Designing a minibinder against a Lachnospiraceae dinitrogenase iron-molybdenum cofactor biosynthesis domain-containing protein

Target sequence: MSYRIAIGTIDGVEVTEHFGQGKSFQILEIDQQSDEIRLLGSIEVVHSEHCGSGHDENLIQEKIQAFLDWNVIAVIVKQIGPRSERMVTKNGIEVLVFSGKIADGLDKIKKFYKRRIF

Starting binder sequence: SEKMRRFLAILEELQKAARAYVGEAVEEGDEEATPESVVALKAKILSFDLGEDPTEEQQKIVDERLGKAYDEGKAKAEAEIRARQ

Computed backbone of the complex, before any changes:
């Protein structure tokens, strides 16, 4: 059994993106039993004709729709505002806040979902 | 102890996050953001940050403090709405 997560990253090494301003996410698939990880693809949000706030509902919903299209169950970002968190959570996607190396974040994710019944 | 200090530090950050989350829910009239749902949501994030499930004693503290953060966030947001009127 596998699950998919989105990681806010521009370099593929660290979790770098604040949700509101982040344009780039990698999509990983993790096997719950073996902990094997596969990179499936990436999201880059290109409809960002916004100035100022990362709280534009259209941009937030665009990211959420991309996550839903990939069947993502959780997104990992460096930071997220309460409005964005509510919108993401209401769509059934867990929001996990983490700073540091993606490899370290993945260790936490594997433990977090190891005991979950999907 | 160091383990207790880490637990309390993580919980304190989640209390702040819960207050802000509830404030947004009140502003938007979201009735699905109940005490139970918000506490459960933030408790999951606490488990992630800890890297393990809280003990029964820790969970009691979590429920109490996140429940209080919910009440505080709601009361503050409602007062701010009334002040604008």
């Amino acid at each position: 059994m596998s699950y998919r997560i989105a990681i806010g990253t521009i370099d593929g090494v660290e979790v770098t993106e604040h949700f509101g301003q982040g344009k780039s996410f990698q999509i990983l698939e993790i096997d719950q039993q073996s902990d094997e990880i596969r990179l499936l693809g990436s999201i880059e949000v290109v409809h960002s004709e916004h100035c100022g706030s990362g709280h534009d509902e259209n941009l937030i919903q665009e990211k959420i729709q991309a996550f839903l299209d990939w069947n993502v169950i959780a997104v990992i970002v460096k930071q997220i505002g309460p409005r964005s968190e509510r919108m993401v959570t209401k769509n059934g996607i867990e929001v996990l806040v983490f700073s540091g190396k993606i490899a370290d974040g993945l260790d936490k994710i594997k433990k977090f979902y190891k005991r979950r019944i999907f | 102890s160091e383990k207790m200090r880490r637990f309390l530090a993580i919980l304190e950050e989640l209390q702040k996050a819960a207050r802000a989350y509830v404030g947004e829910a009140v502003e938007e009239g979201d009735e699905e953001a109940t005490p139970e749902s918000v506490v459960a949501l933030k408790a999951k994030i606490l488990s992630f940050d800890l890297g393990e499930d809280p003990t029964e004693e820790q969970q009691k503290i979590v429920d109490e403090r996140l429940g209080k953060a919910y009440d505080e966030g709601k009361a503050k947001a409602e007062a701010e709405i009334r002040a604008r009127q």

All structures and binding effects here are computed predictions, and none comes from experimental measurement.

1. Q: How would Y21W/E24Q change engagement with the target, compared with the reference (the best design so far, initially the starting binder)? A: Predicted engagement weakens greatly, and no reliable pose emerges. In the reference's first helix, Tyr21 rests against target Glu85 and Arg86, and Glu24 against target Pro82 and Arg83. Either substitution could disturb this patch.

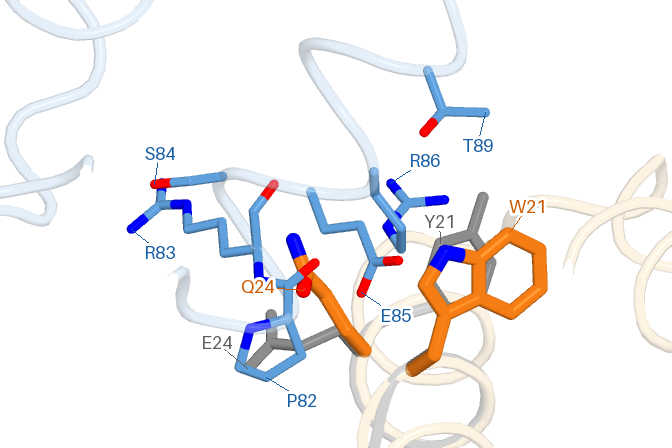
Y21W/E24Q laid onto the reference pose near target Pro82, Arg83, Glu85 and Arg86, with old side chains gray, new ones orange and target residues blue. Only one of the repeated predictions is pictured each time, with dashes for its possible hydrogen bonds; only those that persist from model to model count as bonds in the text.

2. Q: Does R6W/D53N undermine what the reference does well? A: Yes, severely, the model predicts, leaving the pose uncertain. Replacing Arg6 in the first helix removes a positive charge near target Lys108, but neutralizing loop residue Asp53 forfeits a salt bridge to target Arg115. That loss or the bulky tryptophan may be responsible.

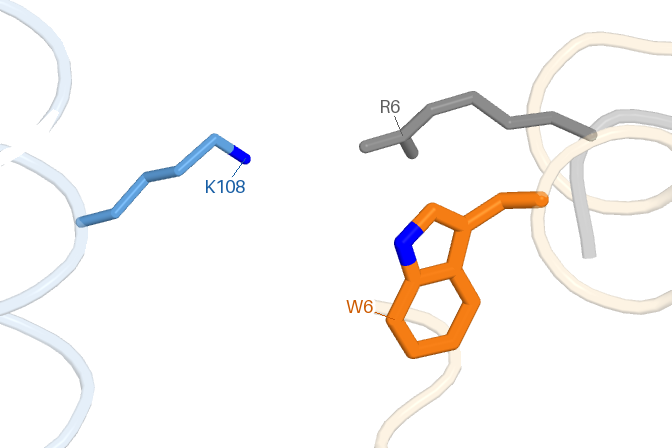
R6W laid onto the reference pose beside target Lys108.

3. Q: Is binding impaired by E24Q alone? A: Yes, predicted binding is badly impaired, with no dependable pose. Glutamine is about the size of glutamate, so the starting design may rely on negative charge near target Arg83, although Glu24 forms no salt bridge there.

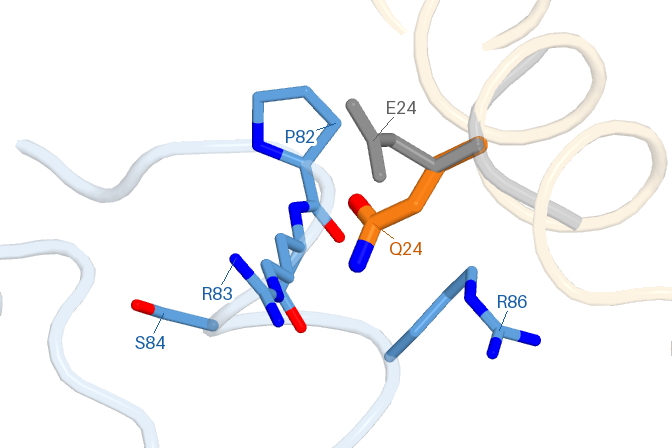
E24Q laid onto the reference pose near target Pro82 and Arg83.

4. Q: Briefly: I45N/T55N and binding? A: The pair improves predicted binding and becomes the reference. In the second helix, Ile45 grazes target Glu85 and Val95, while Asn45 grazes only the valine. Loop position 55 makes no lasting contact either way. Binder Asp53 gains a salt bridge to target Arg116 and binder Ala25 leaves target Arg86, but the substituted residues' own contacts do not explain the gain.

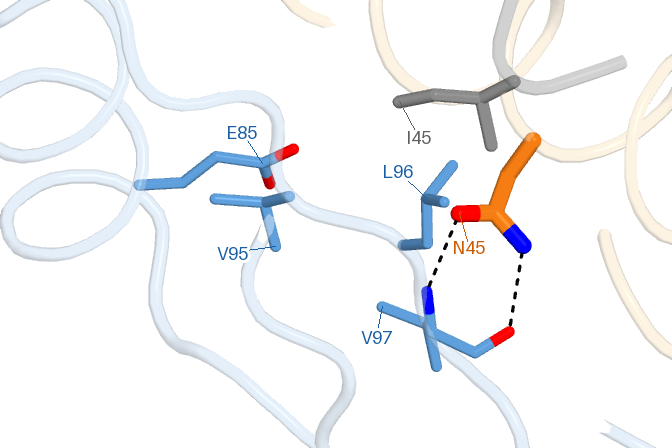
I45N beside target Glu85, Val95, Leu96 and Val97.

5. Q: Would the E24N variant be a stronger or a weaker candidate? A: Much weaker, by prediction. Glu24 lies against target Pro82, whereas Asn24, one carbon shorter, seems unable to reach it. Farther away, binder Ser47 and Gly51 lose their hydrogen bonds to target Arg115.

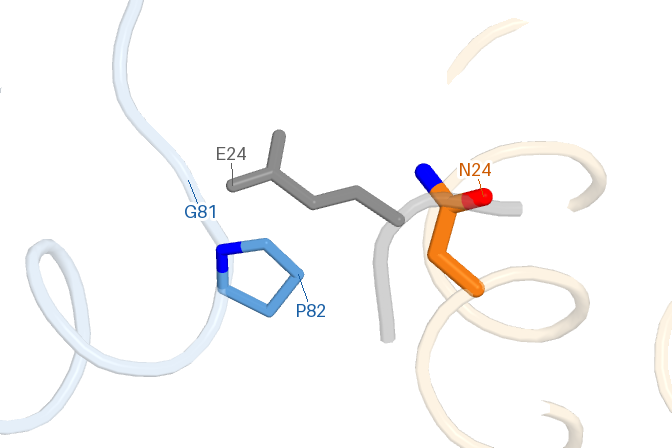
E24N near target Gly81 and Pro82.

6. Q: How would E24H/G51T change engagement? A: Modelled engagement drops sharply. His24 keeps the contact with target Pro82. In the loop after the second helix, Gly51's backbone hydrogen bond to target Arg115 dwindles to a glancing touch from Thr51. A branched side chain may suit this loop poorly, though histidine could share the blame.

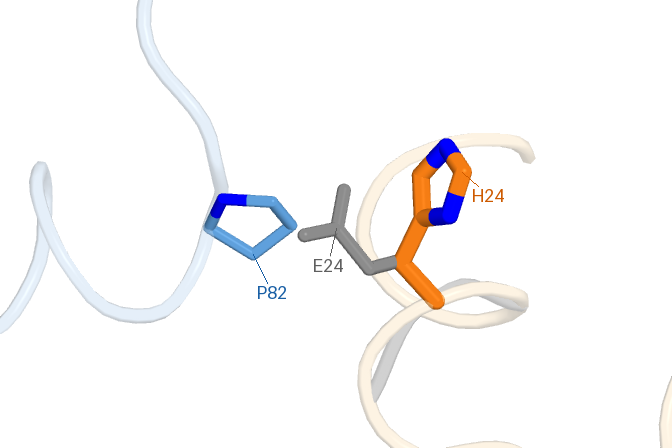
E24H beside target Pro82, with the old binder laid onto the new pose.

7. Q: Does L41S undermine the reference's hold on the target? A: No, it is predicted to build on it, and becomes the reference. Leu41 in the second helix only brushes target Glu85, while Ser41 hydrogen-bonds to it. A small hydroxyl probably suits this carboxylate better than a hydrocarbon does, even though binder Ser47 loses its bond to target Arg115.

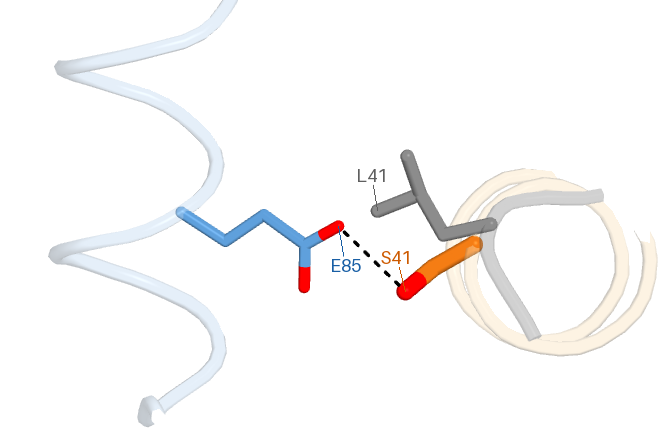
L41S beside target Glu85.

8. Q: Is binding impaired by E32L/S41W? A: Yes, heavily in the prediction, which finds no trustworthy pose. Leucine cannot keep loop residue Glu32's salt bridge to target Arg86. Tryptophan replaces the serine hydroxyl bonded to target Glu85 and may crowd that site. Their effects cannot be separated.

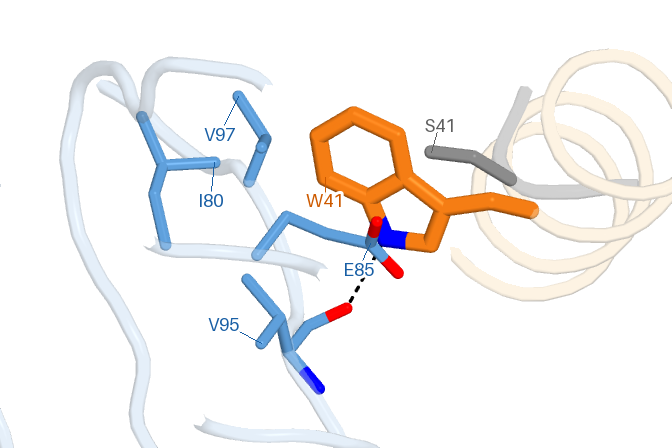
S41W near target Ile80, Glu85, Val95 and Val97.

9. Q: Briefly: Y21F and binding? A: It greatly impairs predicted binding. Both rings sit against target Gly81 and Pro82, but only Tyr21 can hydrogen-bond to target Glu85. Binder Lys44 also trades its salt bridge to target Glu85 for one to target Glu94. Since only a hydroxyl is removed, that group appears important in anchoring the binder.

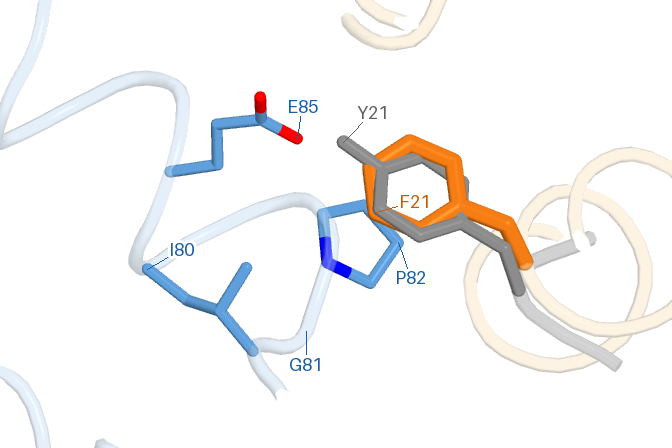
Y21F against target Gly81, Pro82 and Glu85.

10. Q: Would the F48I variant be a stronger or a weaker candidate? A: Weaker, the model suggests. Phe48 in the second helix nestles among target Leu96, Phe98, Lys108, Ile109 and Phe112. Ile48 loses touch with target Phe98 and Ile109, so this largely hydrophobic pocket seems better filled by a broad ring.

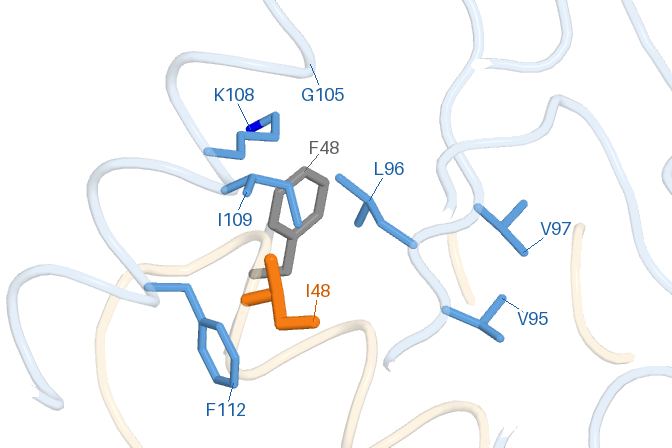
F48I among target Leu96, Lys108, Ile109 and Phe112.

11. Q: How would D30A/E32Q change engagement? A: It is computed to weaken greatly. Both loop acids form salt bridges with target Arg86. Ala30 hardly reaches that arginine, and Gln32 hydrogen-bonds to target Lys90 instead. Neutral side chains apparently compensate poorly, though neither substitution is tested alone.

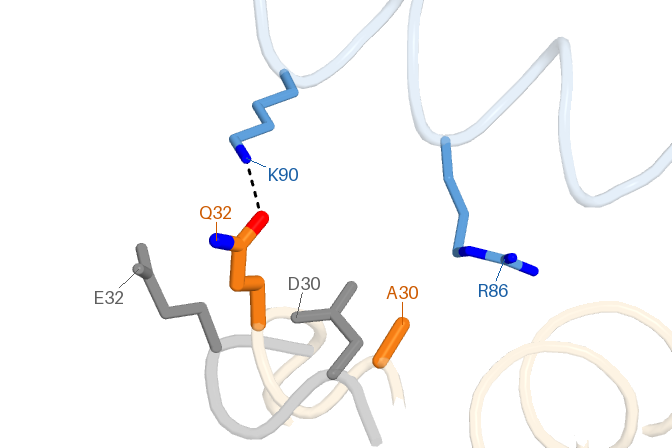
D30A/E32Q near target Arg86 and Lys90, with the old binder laid onto the new pose.

12. Q: Does D49N/G51M undermine the reference? A: Yes, predicted binding declines. At the end of the second helix, Asn49 keeps Asp49's backbone hydrogen bond to target Lys108 and adds a bond to the backbone of target Val97, which binder Asn45 loses. Met51 lies against target Lys108 and Lys111 but gives up Gly51's bond to target Arg115. The new contacts seem not to repay those displaced.

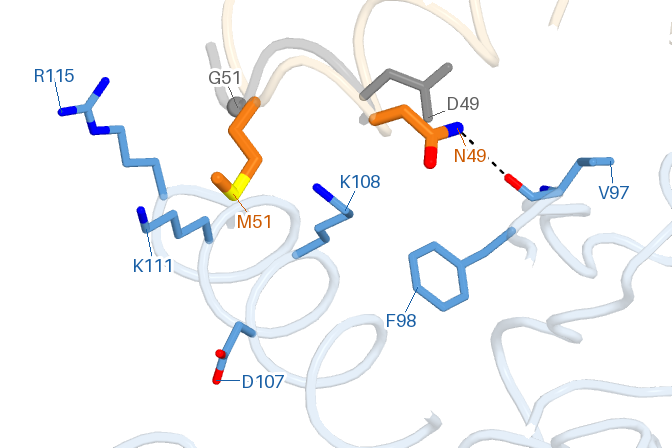
D49N/G51M near target Val97, Lys108, Lys111 and Arg115.

13. Q: Is binding impaired by E28L/N45Y? A: Yes, markedly, according to the model. Position 28 in the first helix swaps a faint contact with target His55 for another with target Arg86. Tyr45, like Asn45, touches target Val97 and bonds to its backbone. Binder Tyr21 loses target Gly81 and binder Lys44 switches from target Glu85 to Glu94, hinting at a shifted fit, but the cause is unclear.

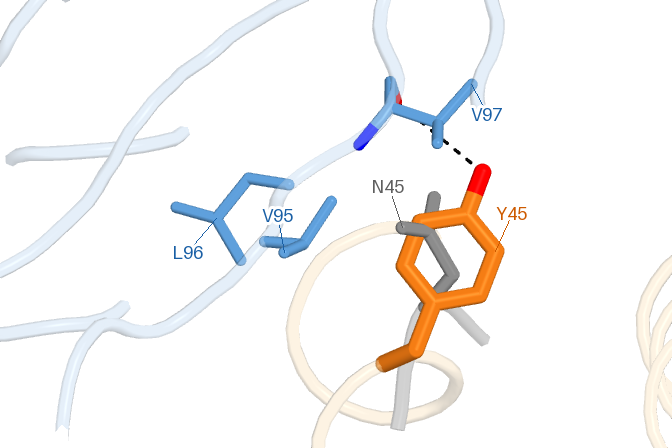
N45Y beside target Val95, Leu96 and Val97.

14. Q: Briefly: Y21R/D30S and binding? A: Predicted binding suffers greatly, and no credible pose remains. Arginine might pair with target Glu85, but it lacks the tyrosine ring that covers target Gly81 and Pro82. Serine cannot keep Asp30's salt bridge to target Arg86. Either loss could matter.

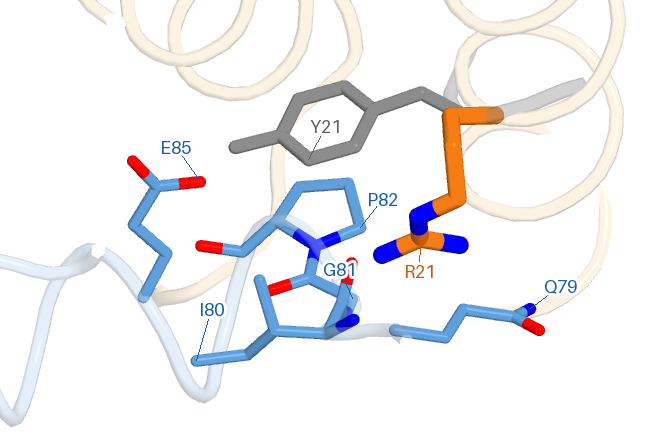
Y21R laid onto the reference pose near target Gly81, Pro82 and Glu85.

15. Q: Would the E24Q/V26L variant be a stronger or a weaker candidate? A: Weaker, it is predicted. Gln24 retains the contact with target Pro82, and position 26 in the first helix stays clear of the target. Binder Lys44 even gains a salt bridge to target Glu94, and binder Ser47 gains hydrogen bonds to target Arg115. The contacts leave the decline unexplained.

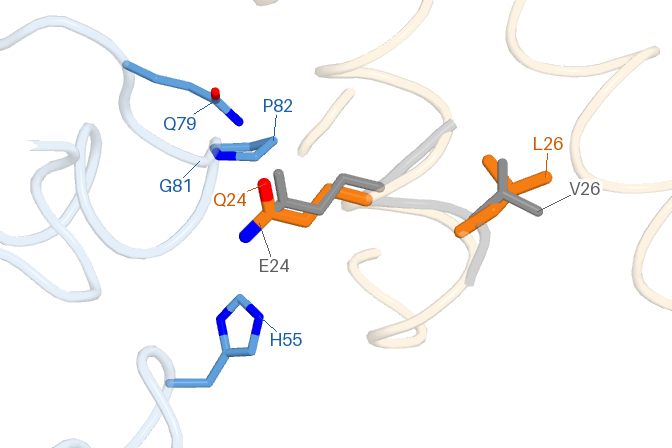
E24Q/V26L with target His55, Gln79, Gly81 and Pro82.

16. Q: How would A25M/A83K change engagement? A: Predicted engagement weakens. In the first helix, Met25 presses against target Pro82, which Ala25 only skims. Position 83 in the third helix makes no regular contact before or after. Binder Lys44 and Ser47 gain the same bonds as in the previous trial, so added contact again fails to account for the outcome.

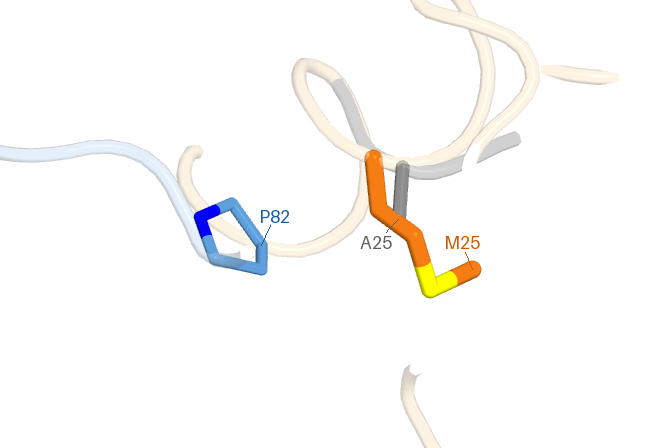
A25M beside target Pro82.

17. Q: Does E24Q/D49L undermine the reference? A: No, it builds on it in the prediction and becomes the reference. Gln24 stays against target Pro82, and Leu49 keeps the backbone hydrogen bond to target Lys108, which needs no acidic side chain. Binder Glu28 settles against target His55. Binder Lys44 and Ser47 gain bonds to target Glu94 and Arg115, as they also do in weaker variants. Earlier setbacks with E24Q make Leu49 a plausible contributor, but it is never tested alone.

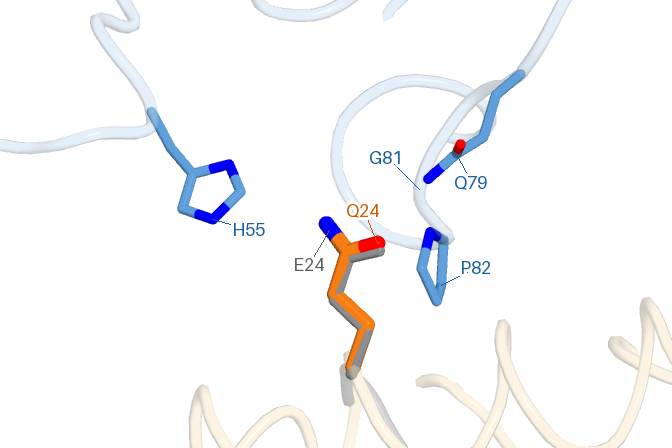
E24Q near target His55, Gln79, Gly81 and Pro82.

The best design overall carries E24Q/L41S/I45N/D49L/T55N. It has a confidently modelled interface and is predicted to bind far better than the starting binder.

Final binder sequence: SEKMRRFLAILEELQKAARAYVGQAVEEGDEEATPESVVASKAKNLSFLLGEDPNEEQQKIVDERLGKAYDEGKAKAEAEIRARQ

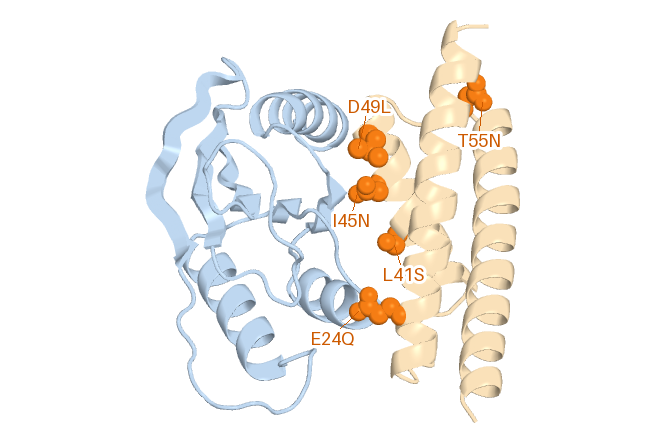
The final complex, with the target pale blue, the binder pale orange and side chains that differ from the start as orange spheres.

The predictions favor a binder that combines hydrophobic packing with well-placed polar groups. Single substitutions give the clearest lessons: tyrosine at binder position 21 to cover target Gly81 and Pro82 and bond to target Glu85, a small hydroxyl at 41 for that same glutamate, and an aromatic ring at 48 for the pocket around target Leu96, Phe98, Ile109 and Phe112. Binder position 24 seems to need enough length to reach target Pro82, with glutamine's success depending on the surrounding sequence.

Paired substitutions more tentatively favor acids at binder positions 30 and 32 for target Arg86, and binder Gly51 and Asp53 for target Arg115. In the final model, binder Lys44 also bridges target Glu85 and Glu94, and binder Asn45 bonds to the backbone of target Val97. The predictions argue against removing the hydroxyl at 21, shrinking 24 or 48, or neutralizing the loop acids, and they suggest caution with bulk at 41 and 51. Extra contacts alone are a poor guide to better predicted binding.